# Refining a helical minibinder against an ArsR-type domain

The target is an ArsR-type helix-turn-helix domain-containing protein from a Poribacteria bacterium, and the sequence may represent just one domain. The site is mostly helical, with hydrophobic side chains beside polar and positively charged ones. A 75-residue minibinder meets it with its second and third helices.

Target: MVLFLILCREECCVCELEAITGWEQSRISHQLRLLRLSGLVESRREGKYVIYFVPERIKEDELFRAIYHRAELPSEIVDKIRFVKSLRMRESGETEASRGAMANG

Starting binder: PPEELAAYQRRLLRELAEFAREVRGASQEEKEEMAERFHFEQQRRLRKFRAEHGNRNARIIFSVGMLLILAIVDD

In silico complex, binder last:
């Protein structure tokens, strides 16, 4: 559940999910496999990283939206999502404003 | 048909309740393994149900059930 809720907010590789959750890599990889086999999470290769995400069709589904609105992530997890997102943006040389302007256009 | 879909959902919910009882006191590693076995069994049942009835809504019920498994395991 926790990994699904994180990925609804932000796409992540396994190392980022480790940093956010503090879970062992084996637990994260195992749950990501189950989430993919359930049709809830997809992945793509981006350079040397595998990036996991919840597809828009799942995020827009009325039942999954109801689950998402009722489920709460601990505030410490939410803070770590923001930290990881900020670090990745600085490391990649991209800014949220630049990416957001193109997407919202 | 709605009756067959409702029966599928009731069976899944009953088996989720059994899973929740079985994992009590198990280690996190054991819970993860039990979840994998449960997922495999439920995936087989979904395929059989869809082959017999062709109902797409069963996939959604299955996927919600699998999220609930992970909620139980995370707890």
């Amino acid at each position: 559940m926790v990994l699904f809720l994180i990925l609804c907010r932000e796409e992540c590789c396994v190392c980022e999910l480790e940093a956010i959750t503090g879970w062992e890599q084996s637990r994260i990889s195992h749950q990501l496999r189950l989430l993919r086999l359930s049709g809830l999470v997809e992945s793509r290769r981006e350079g040397k990283y595998v990036i996991y995400f919840v597809p828009e069709r799942i995020k827009e589904d009325e039942l999954f939206r109801a689950i998402y609105h009722r489920a709460e992530l601990p505030s410490e997890i939410v803070d770590k999502i923001r930290f990881v997102k900020s670090l990745r943006m600085r490391e990649s040389g991209e800014t949220e404003a630049s990416r957001g302007a193109m997407a919202n256009g | 048909p709605p009756e067959e879909l409702a029966a599928y959902q009731r069976r899944l919910l009953r088996e989720l309740a059994e899973f929740a009882r079985e994992v009590r006191g198990a280690s996190q590693e054991e819970k993860e393994e039990m979840a994998e076995r449960f997922h495999f069994e439920q995936q087989r049942r979904l395929r059989k149900f869809r082959a017999e009835h062709g109902n797409r809504n069963a996939r959604i019920i299955f996927s919600v059930g699998m999220l609930l498994i992970l909620a139980i395991v995370d707890d």

All structures here are computed, and every change in binding reflects a model's assessment of the predicted interface rather than a measurement. Mutations are always in the binder, and each variant is built on and compared with the current lead, initially the starting design.

## E36Q+R59Q

On helix 2, E36 hydrogen-bonds to target H30 and forms a salt bridge with target R33. On helix 3, R59 hydrogen-bonds to the backbone of target L37. Predicted affinity is essentially unchanged, so the starting design stays. The glutamines only graze the target, while binder L70 picks up target L34. The lost polar bonds appear dispensable in this combination.

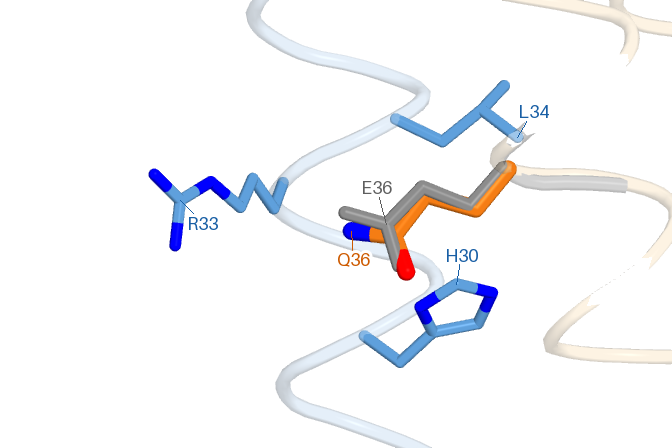
E36Q beside target H30, R33 and L34, with the old side chain gray, the new one orange and target residues blue. Only one of the repeated predictions is pictured each time, with dashes for its possible hydrogen bonds; the text follows the consensus of the predictions, so the two can differ.

## Q28A+R59N

Q28, on helix 2, rests against target R27, and R59 bonds to the target backbone. This variant ranks far worse. Neither replacement keeps a steady contact, and binder E32 and E36 lose hydrogen bonds to target Q31 and H30, respectively. Shortening both side chains may unsettle that polar network.

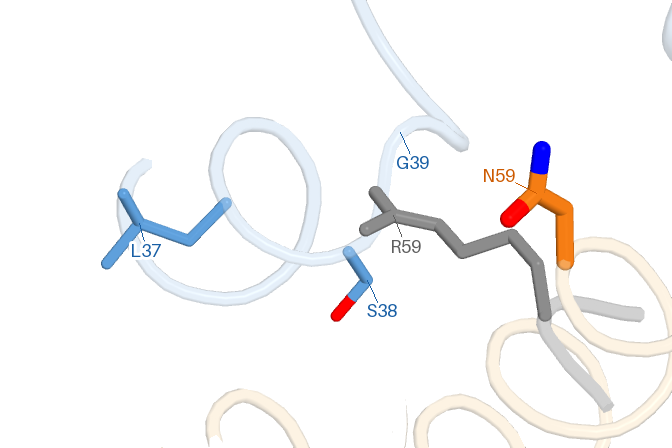
R59N near target L37, S38 and G39.

## E36N+R59Q

E36 again gives up the carboxylate facing target H30 and R33, and R59 the group that reaches target L37. Predicted affinity decreases. N36 hardly reaches the target, and binder E32 loses its bond to target H30. Only position 36 differs from the first variant, so asparagine suits it less than glutamine, probably because it is shorter.

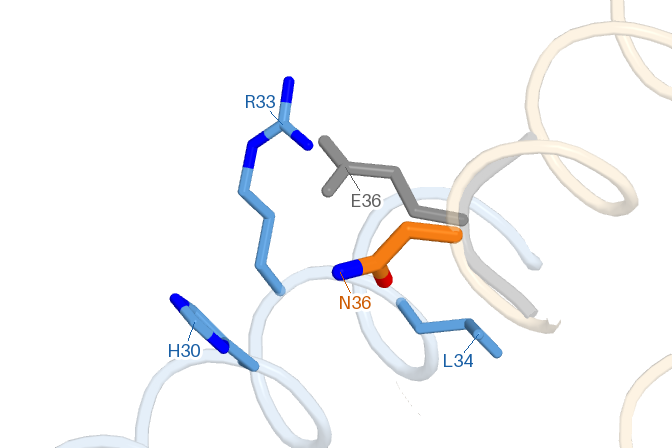
E36N with target H30, R33 and L34.

## S63N+A71K

Both positions lie on helix 3: S63 bonds to the backbone of target S38 and touches target L40, while A71 meets target M1. The pair is computed to be strongly unfavorable. N63 keeps the packing but loses the hydrogen bond, and K71 still touches target M1. The missing bond or a charge beside methionine could be responsible.

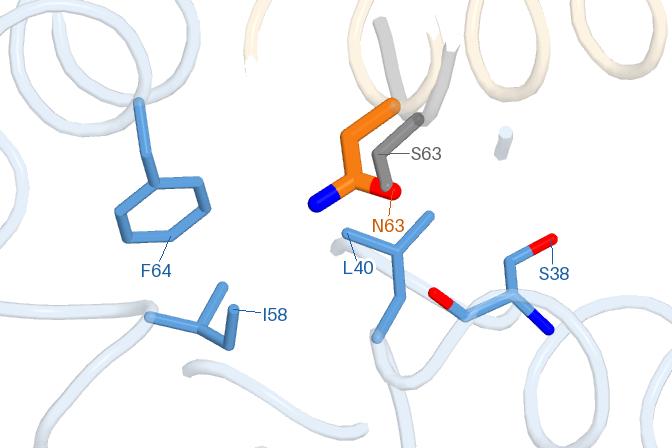
S63N among target S38, L40, I58 and F64.

## H39F+S63Q

H39, on helix 2, lies against target L34 and L37 and hydrogen-bonds to target S38, whose backbone binds S63. This variant is expected to be a stronger binder and becomes the current lead.

F39 covers the same target residues with a nonpolar ring, a natural partner for leucines. Q63 retains the backbone bond and extends to target F64. Binder F40 also gains target L37, and binder M66 gains target L34 and L40. Fuller hydrophobic packing is a likely explanation, though neither mutation can be credited alone.

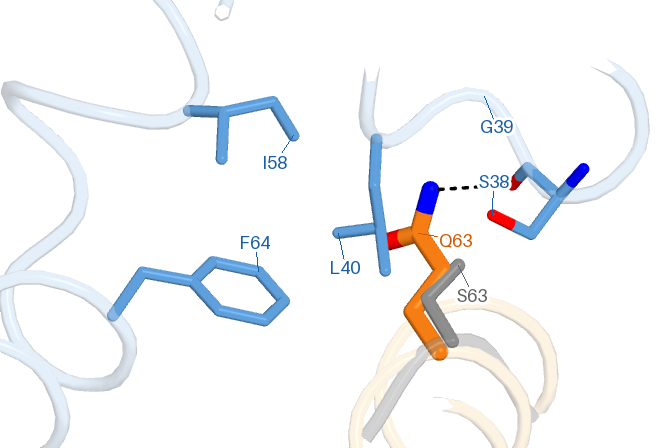
S63Q with target S38, G39, L40, I58 and F64.

## L70I+D74E

Near the end of helix 3, L70 contacts target Q31 and L35. D74 bonds to the backbone of target M1 and V2, touches W23, forms a salt bridge with R27 and hydrogen-bonds to Q31. The variant scores far below the lead.

I70 trades target Q31 for L34. E74 keeps the backbone bonds but loses the salt bridge and the Q31 bond, and binder Q28 and E32 let go of target R27. Even conservative changes seem able to disrupt this closely fitted corner.

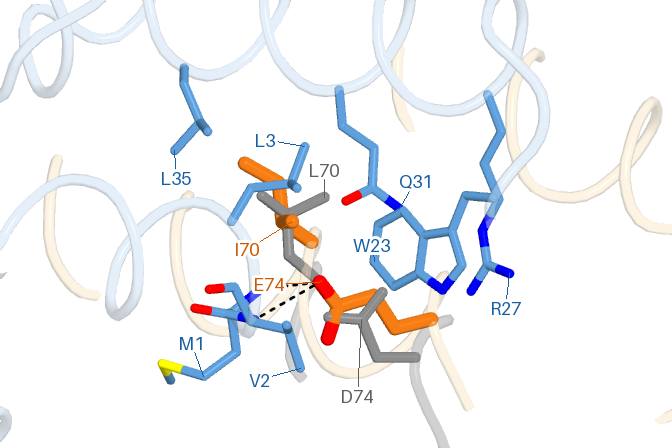
D74E and L70I with target M1, V2, W23, R27, Q31 and L35.

## F40L+F62I

F40, on helix 2, touches target L37, and F62, on helix 3, touches target S38. Replacing both rings lowers predicted affinity. I62 keeps its partner, but binder L40 has no steady contact and binder F39 loses target L34. The smaller side chains probably cover this patch less fully.

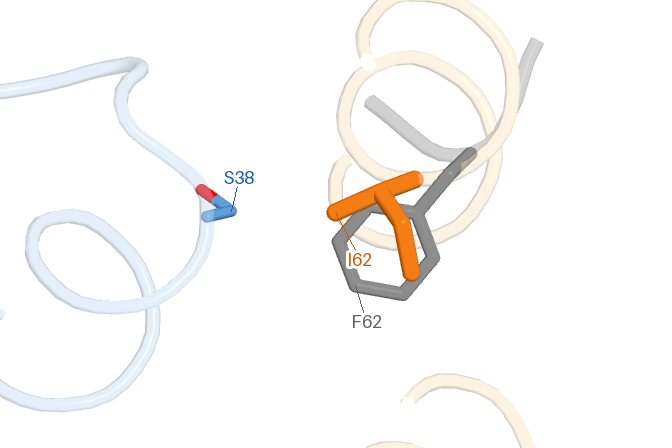
F62I next to target S38.

## L67A+D74E

L67, on helix 3, sits among target M1, F4, L40, F64 and I67, while D74 ties into the target's N-terminus and R27. The variant ranks far worse, and the model cannot place it reliably. D74E still allowed a defined complex alongside L70I, which suggests that removing leucine's bulk from the hydrophobic pocket adds to the damage.

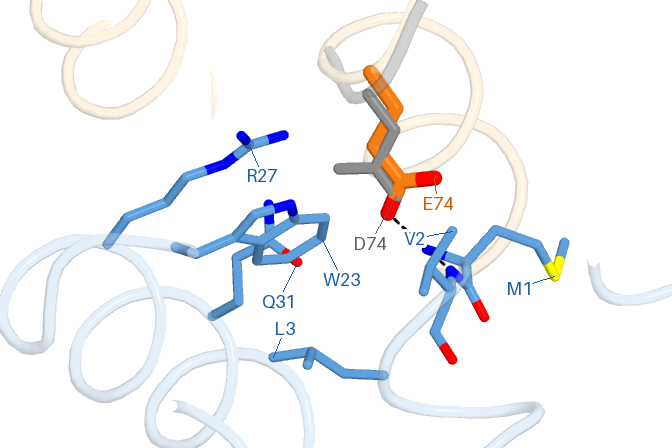
D74E with target M1, V2, W23, R27 and Q31.

## F39Y+F62L

F39 spans target L34, L37 and S38, and F62 also meets S38. The variant scores level with the lead, which is retained. Y39 keeps only target S38, and L62 has no persistent partner. These losses don't explain the tie, but both positions evidently have some latitude.

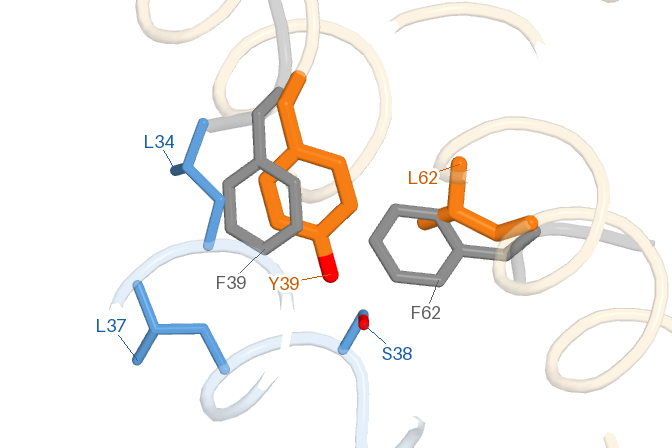
F39Y and F62L beside target L34, L37 and S38.

## E36D+L67D

E36 engages target H30, R33 and L34, and L67 occupies the hydrophobic pocket. Predicted affinity decreases sharply. D36 preserves the hydrogen bond and salt bridge, and D67 finds hydrogen bonds to target Y68 and the M1 backbone. However, D67 abandons target L40, F64 and I67, and binder E32 loses its salt bridge. Putting a charge in a nonpolar pocket is the likelier cost.

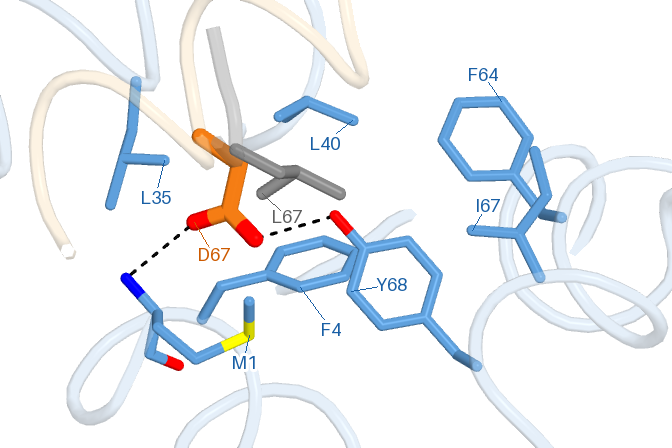
D67, introduced by L67D, among target M1, F4, L40, F64, I67 and Y68.

## L70M+D74S

L70 lies against target Q31 and L35, next to D74 and its polar bonds. This pair is expected to be a much weaker binder. M70 shifts to target L34, and S74 only brushes target W23, R27 and Q31. Serine, short and uncharged, probably cannot stand in for the aspartate.

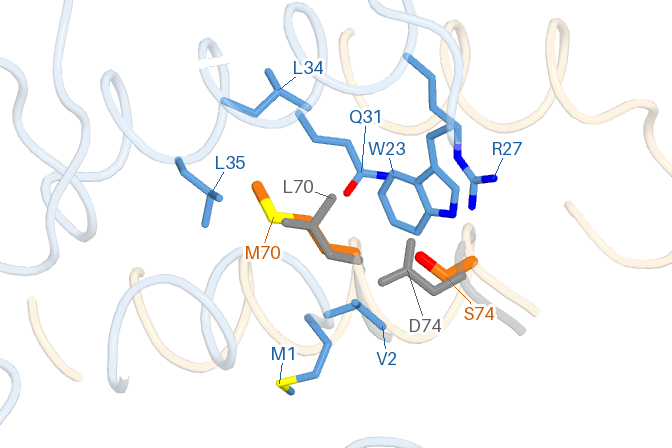
D74S and L70M with target M1, V2, W23, R27, Q31, L34 and L35.

## E32L+L70F

E32, on helix 2, forms a salt bridge with target R27 and hydrogen-bonds to H30 and Q31, and L70 also touches Q31. The combination is computed to be unfavorable. L32 stays against these residues but cannot make the polar bonds. F70 adds target L34 and a backbone bond to M1, while binder M66 loses target L34 and L40. Lost polar pairing or crowding by the ring may outweigh the gains.

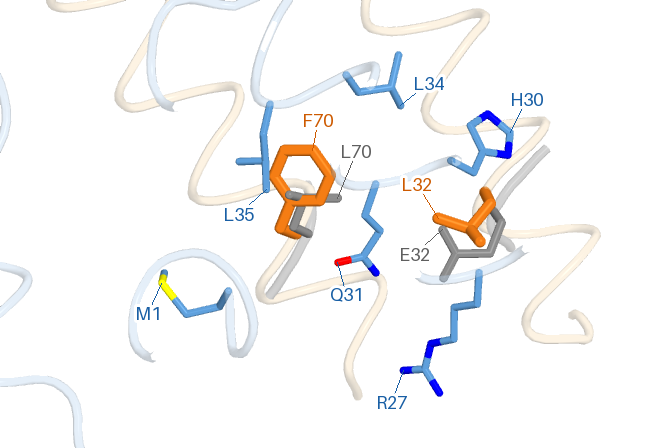
E32L and L70F near target M1, R27, H30, Q31, L34 and L35.

## F39E+Q63E

F39 covers target L34 and L37, while Q63 bonds to the backbone of target S38. The variant scores far below the lead. E39 gains a bond to that backbone but leaves the leucines. E63 loses its bond and pairs with target R57, which binder R59 now approaches with a like charge. The new polar contacts apparently fail to repay burying charge near hydrophobic surface.

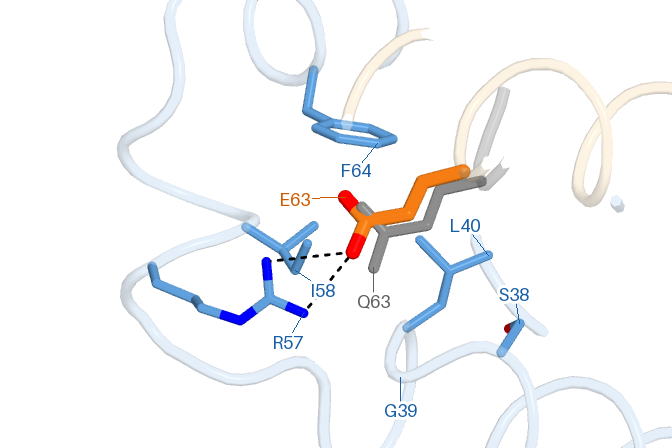
Q63E with target S38, L40, R57 and F64.

## E36Q+L67F

E36 faces target H30 and R33, and L67 fills the pocket lined by target F4 and F64. Predicted affinity drops steeply, and no dependable binding geometry emerges. Since E36Q was tolerated earlier, albeit in another background, suspicion falls on a phenylalanine too bulky for the pocket.

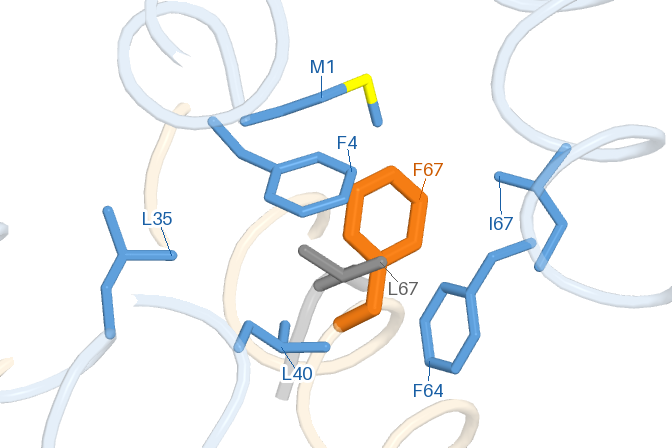
L67F among target M1, F4, L35, L40, F64 and I67.

## M66Q+L67F

On helix 3, M66 touches target L34, S38 and L40, beside L67 in its pocket. This variant ranks far worse, with an uncertain placement that leaves its contacts unreadable. L67F is common to two such results, strengthening the case against the ring. The effect of M66Q remains unresolved.

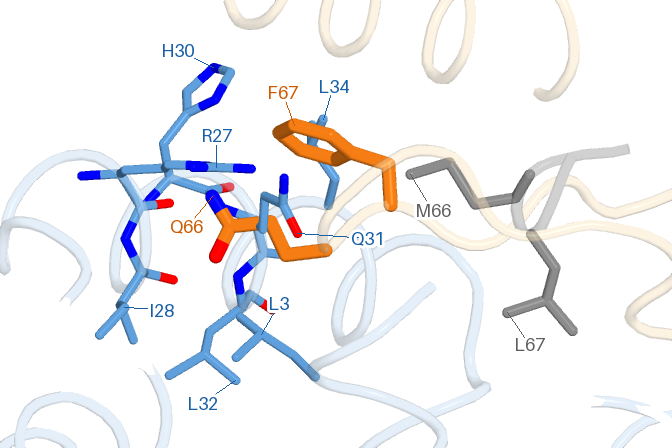
L67F and M66Q, with the variant laid onto the earlier design's pose, near target R27, H30, Q31 and L34.

## I60V+L70Y

I60, on helix 3, only skims target L63 and F64, while L70 meets target Q31 and L35. The variant is expected to be a weaker binder. V60 settles against target F64 and Y70 adds target M1 and L34, but binder E32 loses its bond to target H30. As with L70F, binder M66 loses target L34 and L40, suggesting that a ring at 70 disturbs its neighbors.

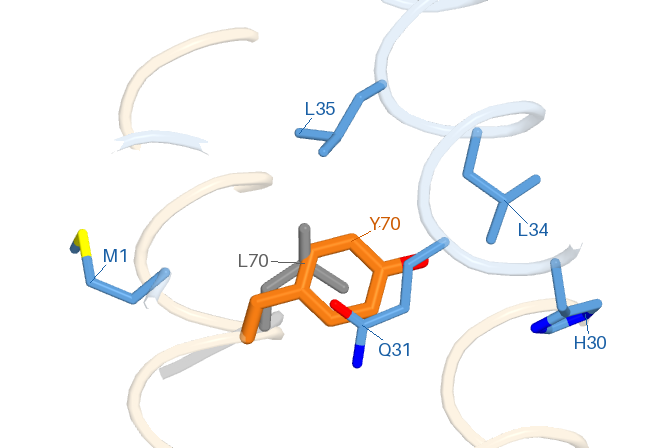
L70Y with target M1, H30, Q31, L34 and L35.

## K48R+I69L

Neither K48, on helix 2, nor I69, on helix 3, contacts the target consistently. Predicted affinity increases, and this variant becomes the current lead. The new residues also stay clear of the target, and binder E36 and M66 actually lose interactions, so contacts don't explain the gain. Leucine favors helices more than isoleucine does, making an effect on the binder's own fold possible.

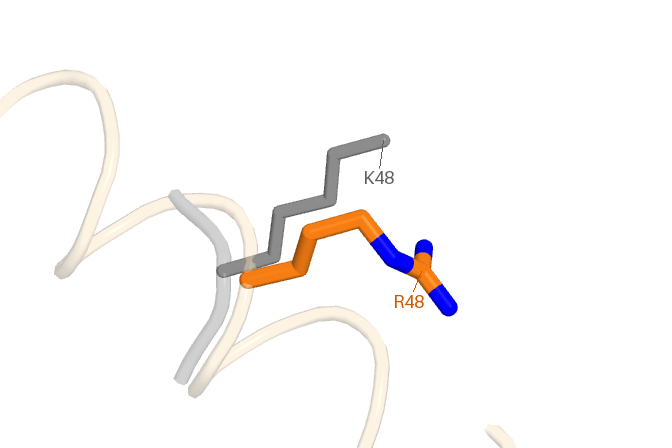
K48R, with no target residue close enough to be drawn.

## What the predictions favor

The best design carries H39F+K48R+S63Q+I69L. It ranks far better than the start, and its interface is predicted with confidence.

Final binder: PPEELAAYQRRLLRELAEFAREVRGASQEEKEEMAERFFFEQQRRLRRFRAEHGNRNARIIFQVGMLLLLAIVDD

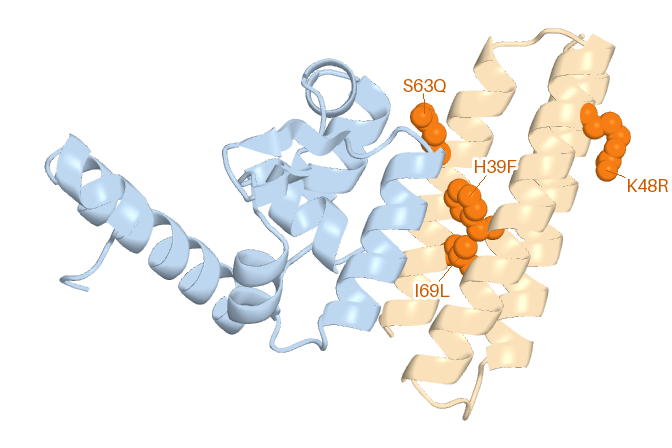
The final complex, with the target pale blue, the binder pale orange and side chains that differ from the start as orange spheres.

The predictions favor a hydrophobic center on helix 3. Binder L67 fits among target M1, F4, L40 and F64, flanked by binder V64 and A71. Variants with a smaller, charged or aromatic residue at 67 all rank far worse. Leucine is also preferred at binder 70, against target Q31 and L35.

Around target L34, L37 and S38, the favored design has aromatic rings at binder 39 and 40, with glutamine at 63 bonding to the target backbone. At the polar edge, it keeps binder E32 and D74 paired with target R27 and Q31, with Q28 alongside. Binder 36, 59 and 62 accept some substitutions.

Most of these preferences are inferred from paired mutations. Together they advise against placing acids on the hydrophobic patches, resizing the residues at 67, 70 and 74, or assuming that extra contacts mean higher predicted affinity.